Side-chain changes in a minibinder against an NTF2 domain-containing protein

The starting design was a helical minibinder of 91 residues that rested its second and third helices against an NTF2 domain-containing protein from Eurotiomycetidae. The structures and every shift in binding described here were calculated, and none was checked by experiment.

Target sequence: MATRSEDVLTRVSTDAATEFVQSFYPALQSNRAAIASFYSQPTSTILFNGNAVADGNAVQEIFVNQMPPTHYEVQSFDCQVINPTYPTPTTSGVKLPNQTTVKDMSILLVVSGYVRFGESRDLPQRGFSETFMLVPNPTADAPKGKRRREWLIQTQNFRLVV

Starting design: SRFLREFAREFARLVDEDLPGLERRLLVKVKQAFRKFYIVISAFGGSEFYEEYLEQFLRILQRRLRNHPRRFRRFERRLRRAFRRALRRYR

Computed backbone of the complex, before any changes:
Amino acid sequence: MATRSEDVLTRVSTDAATEFVQSFYPALQSNRAAIASFYSQPTSTILFNGNAVADGNAVQEIFVNQMPPTHYEVQSFDCQVINPTYPTPTTSGVKLPNQTTVKDMSILLVVSGYVRFGESRDLPQRGFSETFMLVPNPTADAPKGKRRREWLIQTQNFRLVV
Amino acid sequence: SRFLREFAREFARLVDEDLPGLERRLLVKVKQAFRKFYIVISAFGGSEFYEEYLEQFLRILQRRLRNHPRRFRRFERRLRRAFRRALRRYR
């Protein structure tokens, strides 16, 4: 019963993380006009090596307008379901764990790999690691023929590995 | 970083020397492009990529200053020298 619910949430989060990784890094490389669409509004915190960026539109502007060609090689990622509304037994008006839906969850995603900034393949790759908090897109179920992303970046912390 | 502070100082000086009298809106765009360059090189670090960040920045400036090719060429040459000098001093 609880194990079955946890299995469903694990599969949903693993599929979401896989889909995100498979679309986000290619967007940074070759579809930079789509970058802002990966971010929630509002976002919380976006950091690149300790440098704050205001929102997804600002990230897109950096990549479209200034970033040289980039080449990412994702080596691994790991995700964990975060349930922000897990109740105590005595709490009224909050959801019990078995009442938690996909709309209530967040995904903590850690991605590691290598990145090269520039066109030359002779340039060295540099290790990176970044953490995301992914949240459900409240408009993902729009009925018109335009598909929406199901999960959006609420927070991001990118670091080059020392 | 001392490198970036030195280069930013040189950028500001060279703007005053090589780009006087540009239309205000164009000058704002040149300075905005530098701010974005500064953010990129700071945010993504890695001194092994600094020349690639500079080349991208110069391509952007070339497009912004396409109607001023002689001024751009002088500015570019001097900016490259300032970049290499700062890099040697503070790398």

On binder helix 2, Phe44 sat among the target's Phe48, Phe63, Met67, Phe117 and Phe158, while Ala43 made a backbone hydrogen bond to target Asn49. Binder Lys36, Phe37, Val40, Gln56 and Ile60 surrounded the target's Gln66. Early in helix 3, binder Glu48, Phe49 and Glu52 met the target segment from Arg116 to Arg126. Each variant was compared with its parent, the best design up to that point.

The first variant combined A43E, F49Y and R59K. Ala43 had touched target Asn49 and Asn51, Phe49 had lain against target Arg116, Phe117, Pro124 and Arg126, and Arg59 had no regular partner. Computed binding went down sharply, and no reliable bound structure emerged. A glutamate may not have fitted where the backbone came so close to the target, but that change was not tested alone.

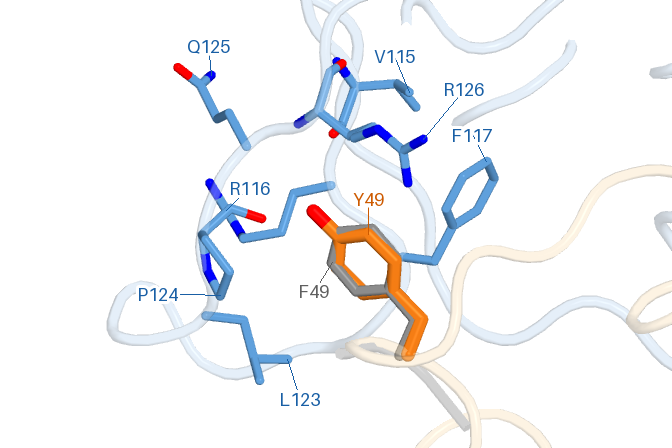
F49Y overlaid on the parent's pose, with the old side chain gray, the new one orange, and target residues including Phe117, Pro124 and Arg126 blue. Here and below, any dashes link polar atoms that lie close in one sampled model; the discussion ignores those that don't recur across predictions.

V40A, S42L and F49E came next. Val40 had rested on target Gln66 and Met67, Ser42 had grazed target Asn49 and Asn51, and Phe49 had covered the patch around target Phe117. The calculation strongly disfavored the set and could not place it with confidence. Bulk at position 42, charge at 49 or altered packing at 40 could each have contributed.

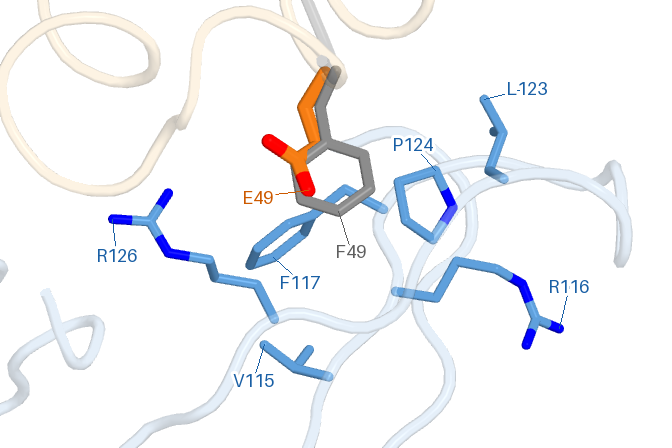
F49E overlaid on the parent's pose, near target Arg116, Phe117 and Arg126.

Another variant carried K36H, F49Q and Q56R. Lys36 had touched target Gln66, Phe49 the target's Phe117 patch, and Gln56 the target's Gln66, Met67 and Pro68. Predicted affinity rose greatly, and this became the parent. His36 reached target Glu61, Ile62 and Gln66, Gln49 hydrogen-bonded to the backbone of target Phe117, and Arg56 lay along target Met67 and Pro68. Binder Ala33 also gained a backbone hydrogen bond to target Gln66. Broader packing and the new bonds probably helped, though the credit could not be divided.

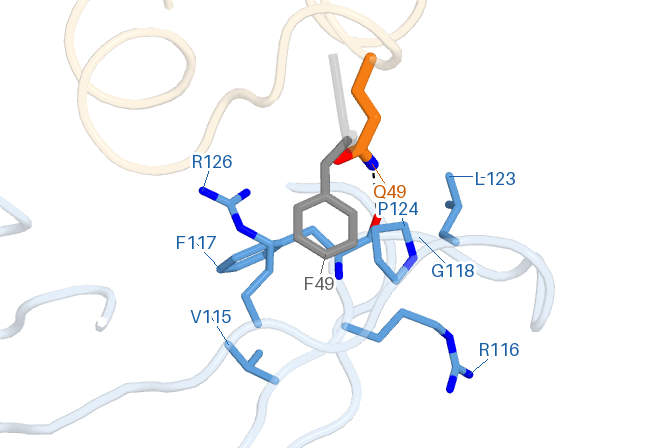
F49Q beside target Phe117, Gly118 and Leu123.

R64H changed a helix 3 residue that had no lasting contact with the target. Computed binding stayed about level, so the parent was kept. The histidine found no partner either, which likely explained the indifference.

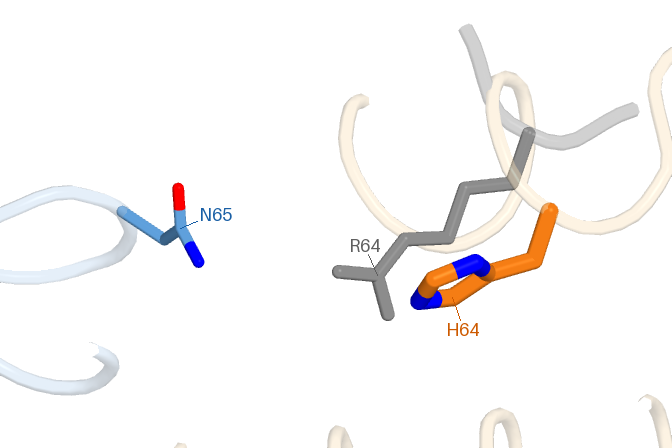
R64H with target Asn65.

F44E was paired with R56L. Phe44 had nestled among target Phe48, Met67, Phe117 and Phe158, and Arg56 had lain on target Met67 and Pro68. The pair was expected to reduce affinity severely, and it gave no dependable complex. Burying a carboxylate among nonpolar side chains is costly, which made F44E a natural suspect, although R56L may also have hurt.

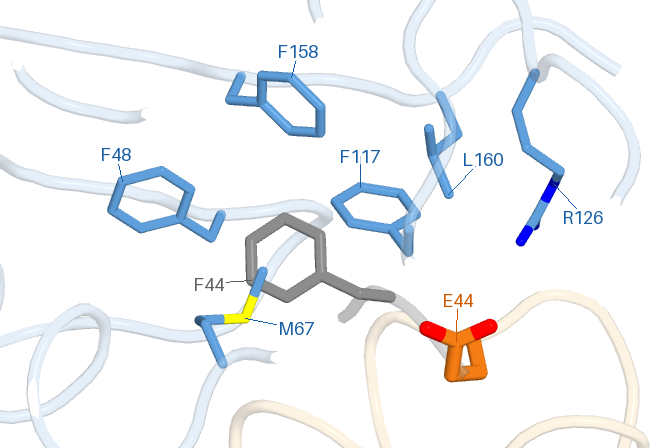
F44E overlaid on the parent's pose, among target Phe48, Met67, Phe117 and Phe158.

R56A and F57A changed neighbors on helix 3, where Arg56 had contacted target Met67 and Pro68 and Phe57 had only brushed target Gln66. Predicted affinity fell steeply, leaving the binder's placement uncertain. Alanine presumably lacked the reach of arginine, and removing the ring at 57 may have loosened the binder's own core.

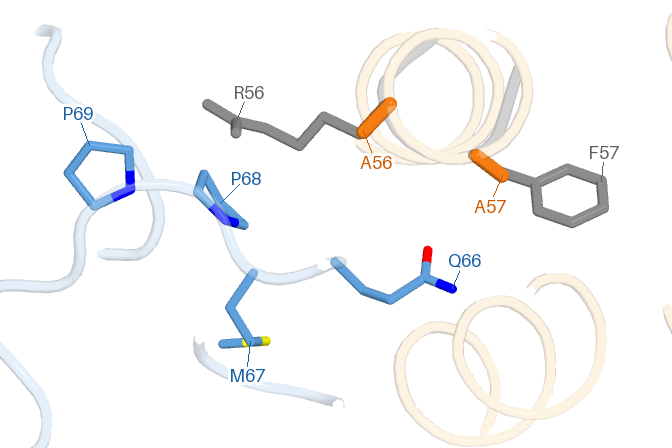
R56A and F57A overlaid on the parent's pose, beside target Gln66, Met67 and Pro68.

H36K, Q49W and Y53I were then tried together. His36 had touched target Glu61, Ile62 and Gln66, Gln49 target Phe117 and Leu123, and Tyr53 target Pro68. This variant was heavily disfavored by the calculation. Yet Lys36 formed a salt bridge with target Glu61, Trp49 kept the bond to the target's Phe117 backbone, and Ile53 still met target Pro68. The backbone bond to target Asn49 shifted from binder Ala43 to Ser42, but the contacts did not explain so large a loss.

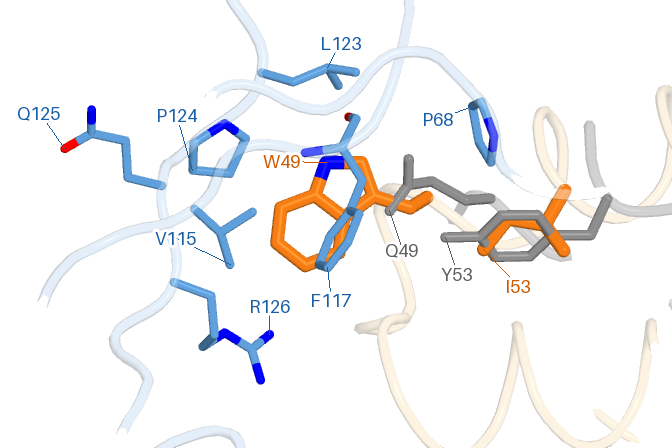
Q49W and Y53I near target Pro68, Phe117 and Leu123.

R56I was combined with R64H, replacing one arginine that lay on target Met67 and Pro68 and another with no stable contact. Computed binding dropped a long way, with no trustworthy docking arrangement. Because R64H alone had been neutral in the same parent, R56I was the likely cause. A short, branched side chain seemed a poor substitute for a long, flexible one with a polar tip, even against nonpolar partners.

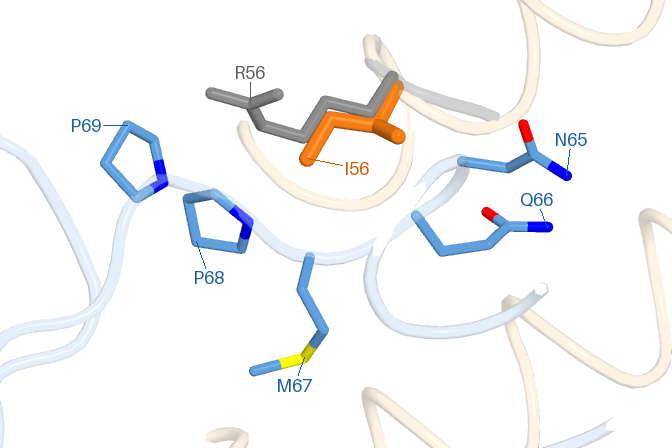
R56I overlaid on the parent's pose, next to target Gln66, Met67 and Pro68.

In the variant with I39L and Y53N, the old isoleucine had touched target Asn51, Val53 and Ile62, and the old tyrosine target Pro68. Predicted affinity fell. Leu39 no longer reached target Val53, while Asn53 gave up target Pro68 and hydrogen-bonded to target Gln66. Binder Ala33 lost its own bond to that glutamine. The new polar contacts apparently did not repay these losses.

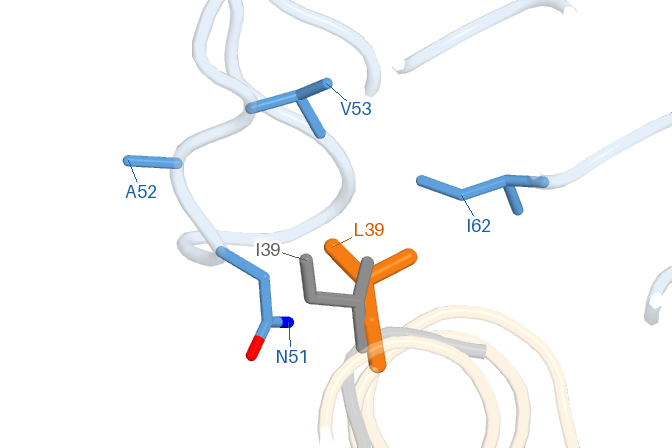
I39L among target Asn51, Val53 and Ile62.

V40W changed only the helix 2 valine that sat against target Met67. It was expected to reduce affinity drastically, and no convincing bound structure was found. The indole was probably too large for the space between the helix and the target.

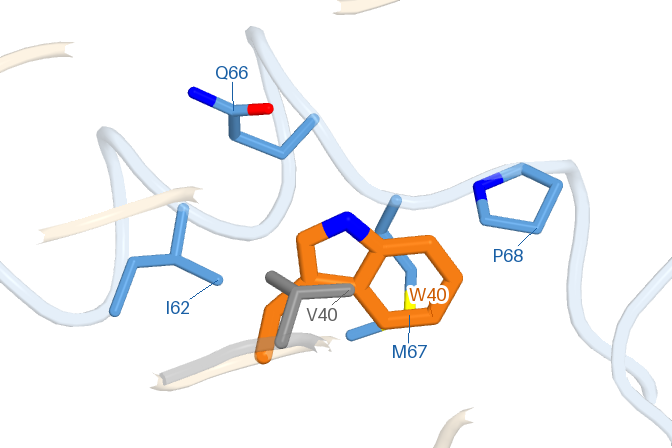
V40W with target Ile62, Gln66, Met67 and Pro68.

V40A replaced that same valine facing target Met67. Computed binding went up markedly, making this the new parent. Ala40 only skimmed target Ile62, Gln66 and Met67, and no contact was gained elsewhere, so the benefit may have come from relieving crowding. The same change had appeared earlier with S42L and F49E, where its companions or the different parent presumably masked its value.

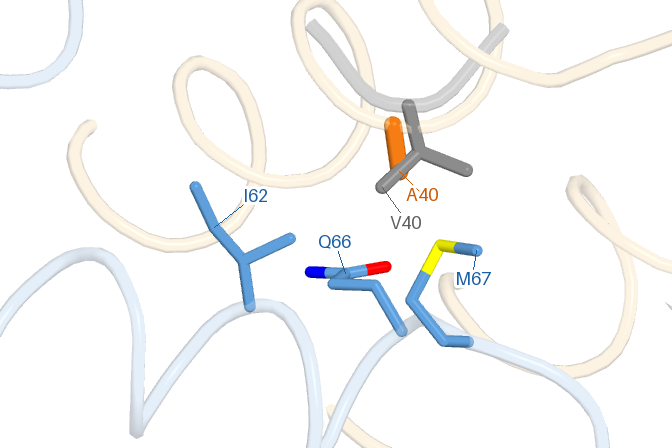
V40A facing target Ile62, Gln66 and Met67.

A40N then replaced the alanine and its light contacts with target Ile62, Gln66 and Met67. The result was a large fall in predicted affinity. Asn40 pressed against target Ile62 and Met67 and hydrogen-bonded to the target's Gln66 backbone, while binder His36 lost touch with that glutamine. Together with valine and tryptophan, this suggested a tight spot where small size mattered more than added contacts.

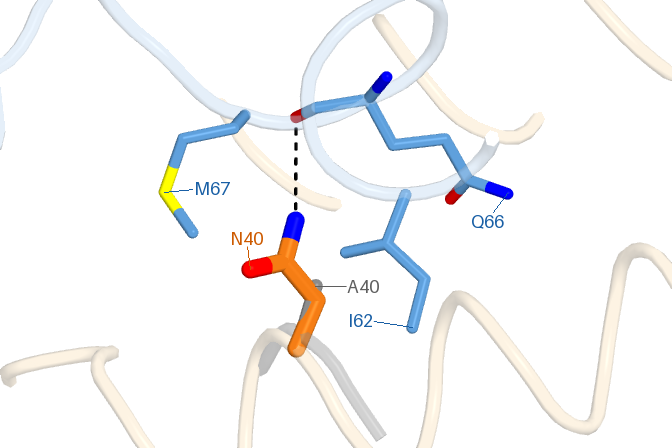
A40N beside target Ile62, Gln66 and Met67.

Q32R and Y38R put two arginines on helix 2. Gln32 had just reached target Glu61, and Tyr38 had no consistent contact. The calculation favored the pair, and both were carried forward in the new parent. Arg32 formed a salt bridge with target Glu61, Arg38 stayed out of the interface, and binder Tyr53 gained contact with target Met67. The salt bridge was the likeliest reason, though neither change was isolated.

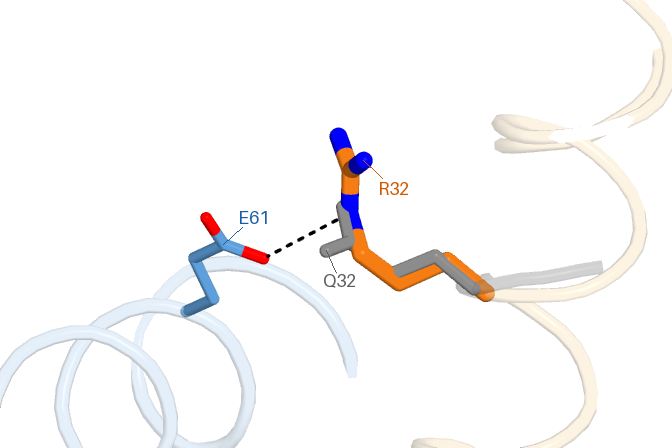
Q32R with target Glu61.

L4M, I39V and R71E were spread over helices 1, 2 and 4. Of the old residues, only Ile39 had engaged the target, at its Val53 and Ile62. Predicted affinity hardly moved, and the parent stood. Val39 kept only target Ile62, and binder Ser42 lost a hydrogen bond to target Asn51. A smaller branched, nonpolar residue therefore seemed tolerable at 39.

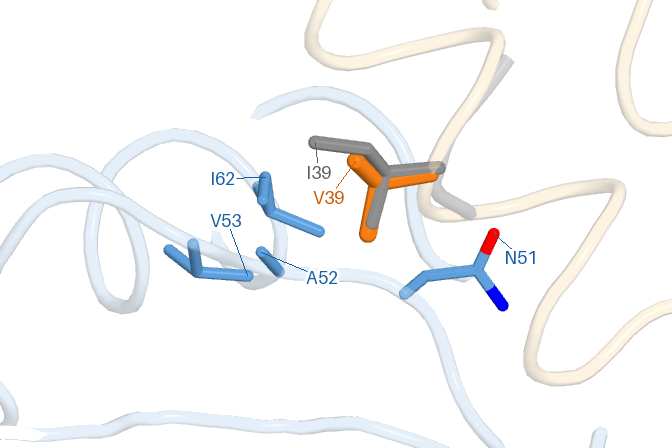
I39V near target Asn51, Val53 and Ile62.

H36S and I39Q altered adjacent turns of helix 2. His36 had spanned target Glu61, Ile62 and Gln66, and Ile39 had covered target Val53 and Ile62. Computed binding went down substantially. Ser36 retained only target Gln66, while Gln39 kept target Ile62 but traded target Val53 for a hydrogen bond to the target's Ala52 backbone. Thinner packing over this nonpolar patch was a plausible cause.

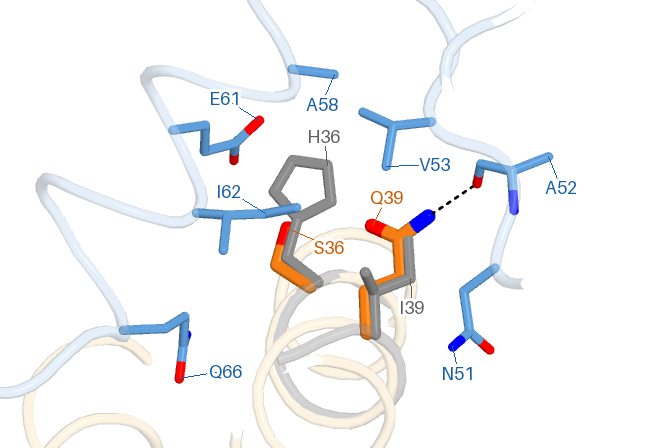
H36S and I39Q with target Ala52, Val53, Glu61, Ile62 and Gln66.

F37K replaced a helix 2 ring that had made only glancing contact with target Gln66. Predicted affinity plunged, and the binder could not be positioned reliably. So slight a contact hardly accounted for this. Phe37 may instead have supported the packing between the binder's helices, where a charge would be unwelcome.

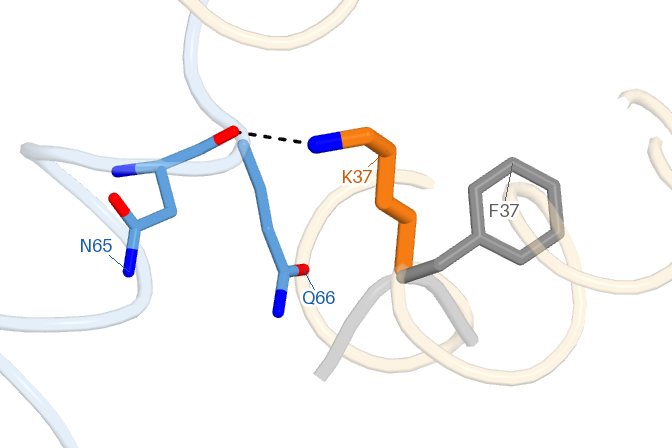
F37K near target Asn65 and Gln66.

Q49F, Y53R and F57W all lay on helix 3. Gln49 had bonded to the target's Phe117 backbone and touched its Leu123, Tyr53 had rested on target Met67 and Pro68, and Phe57 had grazed target Gln66. The trio was strongly disfavored by the calculation. Phe49 touched target Phe117, Gly118 and Leu123 without the hydrogen bond, while Arg53 and Trp57 made only faint contacts. Binder Ala33 also lost its bond to target Gln66, so several losses probably added up.

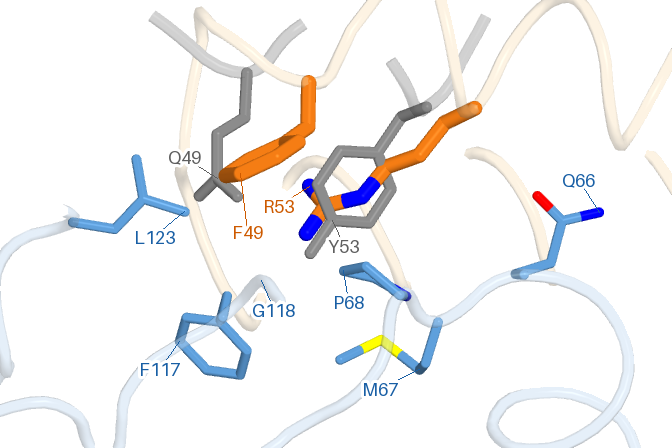
Q49F and Y53R among target Met67, Pro68, Phe117 and Leu123.

R5A and R89K changed residues on helices 1 and 4, neither in regular contact with the target. Computed binding was essentially unchanged, and the parent was retained. Both new residues stayed outside the interface, and a backbone hydrogen bond that appeared between binder Phe44 and target Arg126 brought no evident benefit.

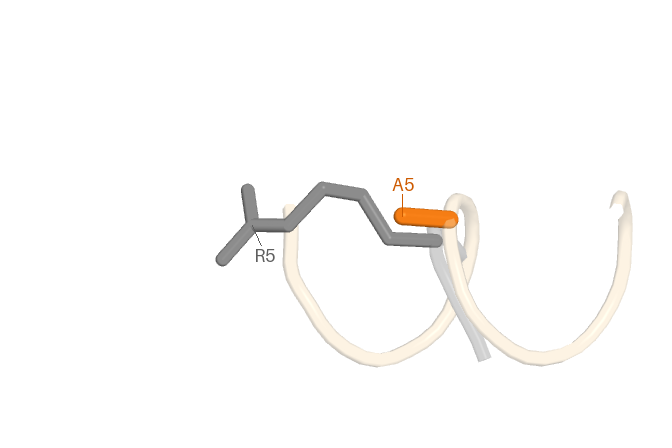
R5A, with no target residue close enough to be drawn.

The best design overall was the one formed when Q32R and Y38R joined K36H, V40A, F49Q and Q56R. Its predicted affinity was far above that of the starting design, and its interface was modelled with confidence.

Final design: SRFLREFAREFARLVDEDLPGLERRLLVKVKRAFRHFRIAISAFGGSEQYEEYLERFLRILQRRLRNHPRRFRRFERRLRRAFRRALRRYR

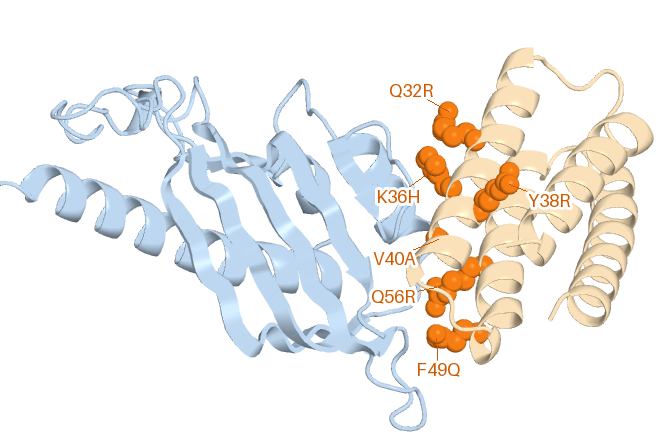
The whole final complex, with the target pale blue, the binder pale orange, and side chains that differ from the start as orange spheres.

The predictions favored a binder that kept Phe44 in the target's cluster of phenylalanines and Met67, with a small alanine at 40 and Ala43 close to target Asn49. Along helix 2, the preferred designs had isoleucine or valine at 39 and histidine at 36 over target Ile62, plus arginine at 32 opposite target Glu61. On helix 3, they had glutamine at 49 bonding to the target's Phe117 backbone, tyrosine at 53 and a long arginine at 56 across target Met67 and Pro68, and Ile60 against target Asn65 and Gln66. The evidence was cleanest at binder positions 37, 40 and 56, since the other preferences came from grouped changes or contacts alone.

The calculations argued against bulk at 40, lysine in place of Phe37 and shorter aliphatic residues at 56, and less directly against acidic residues at 43, 44 and 49. They also gave no reason to trade good packing for an extra hydrogen bond, as variants with new bonds from binder positions 39, 40 and 53 all lost predicted affinity.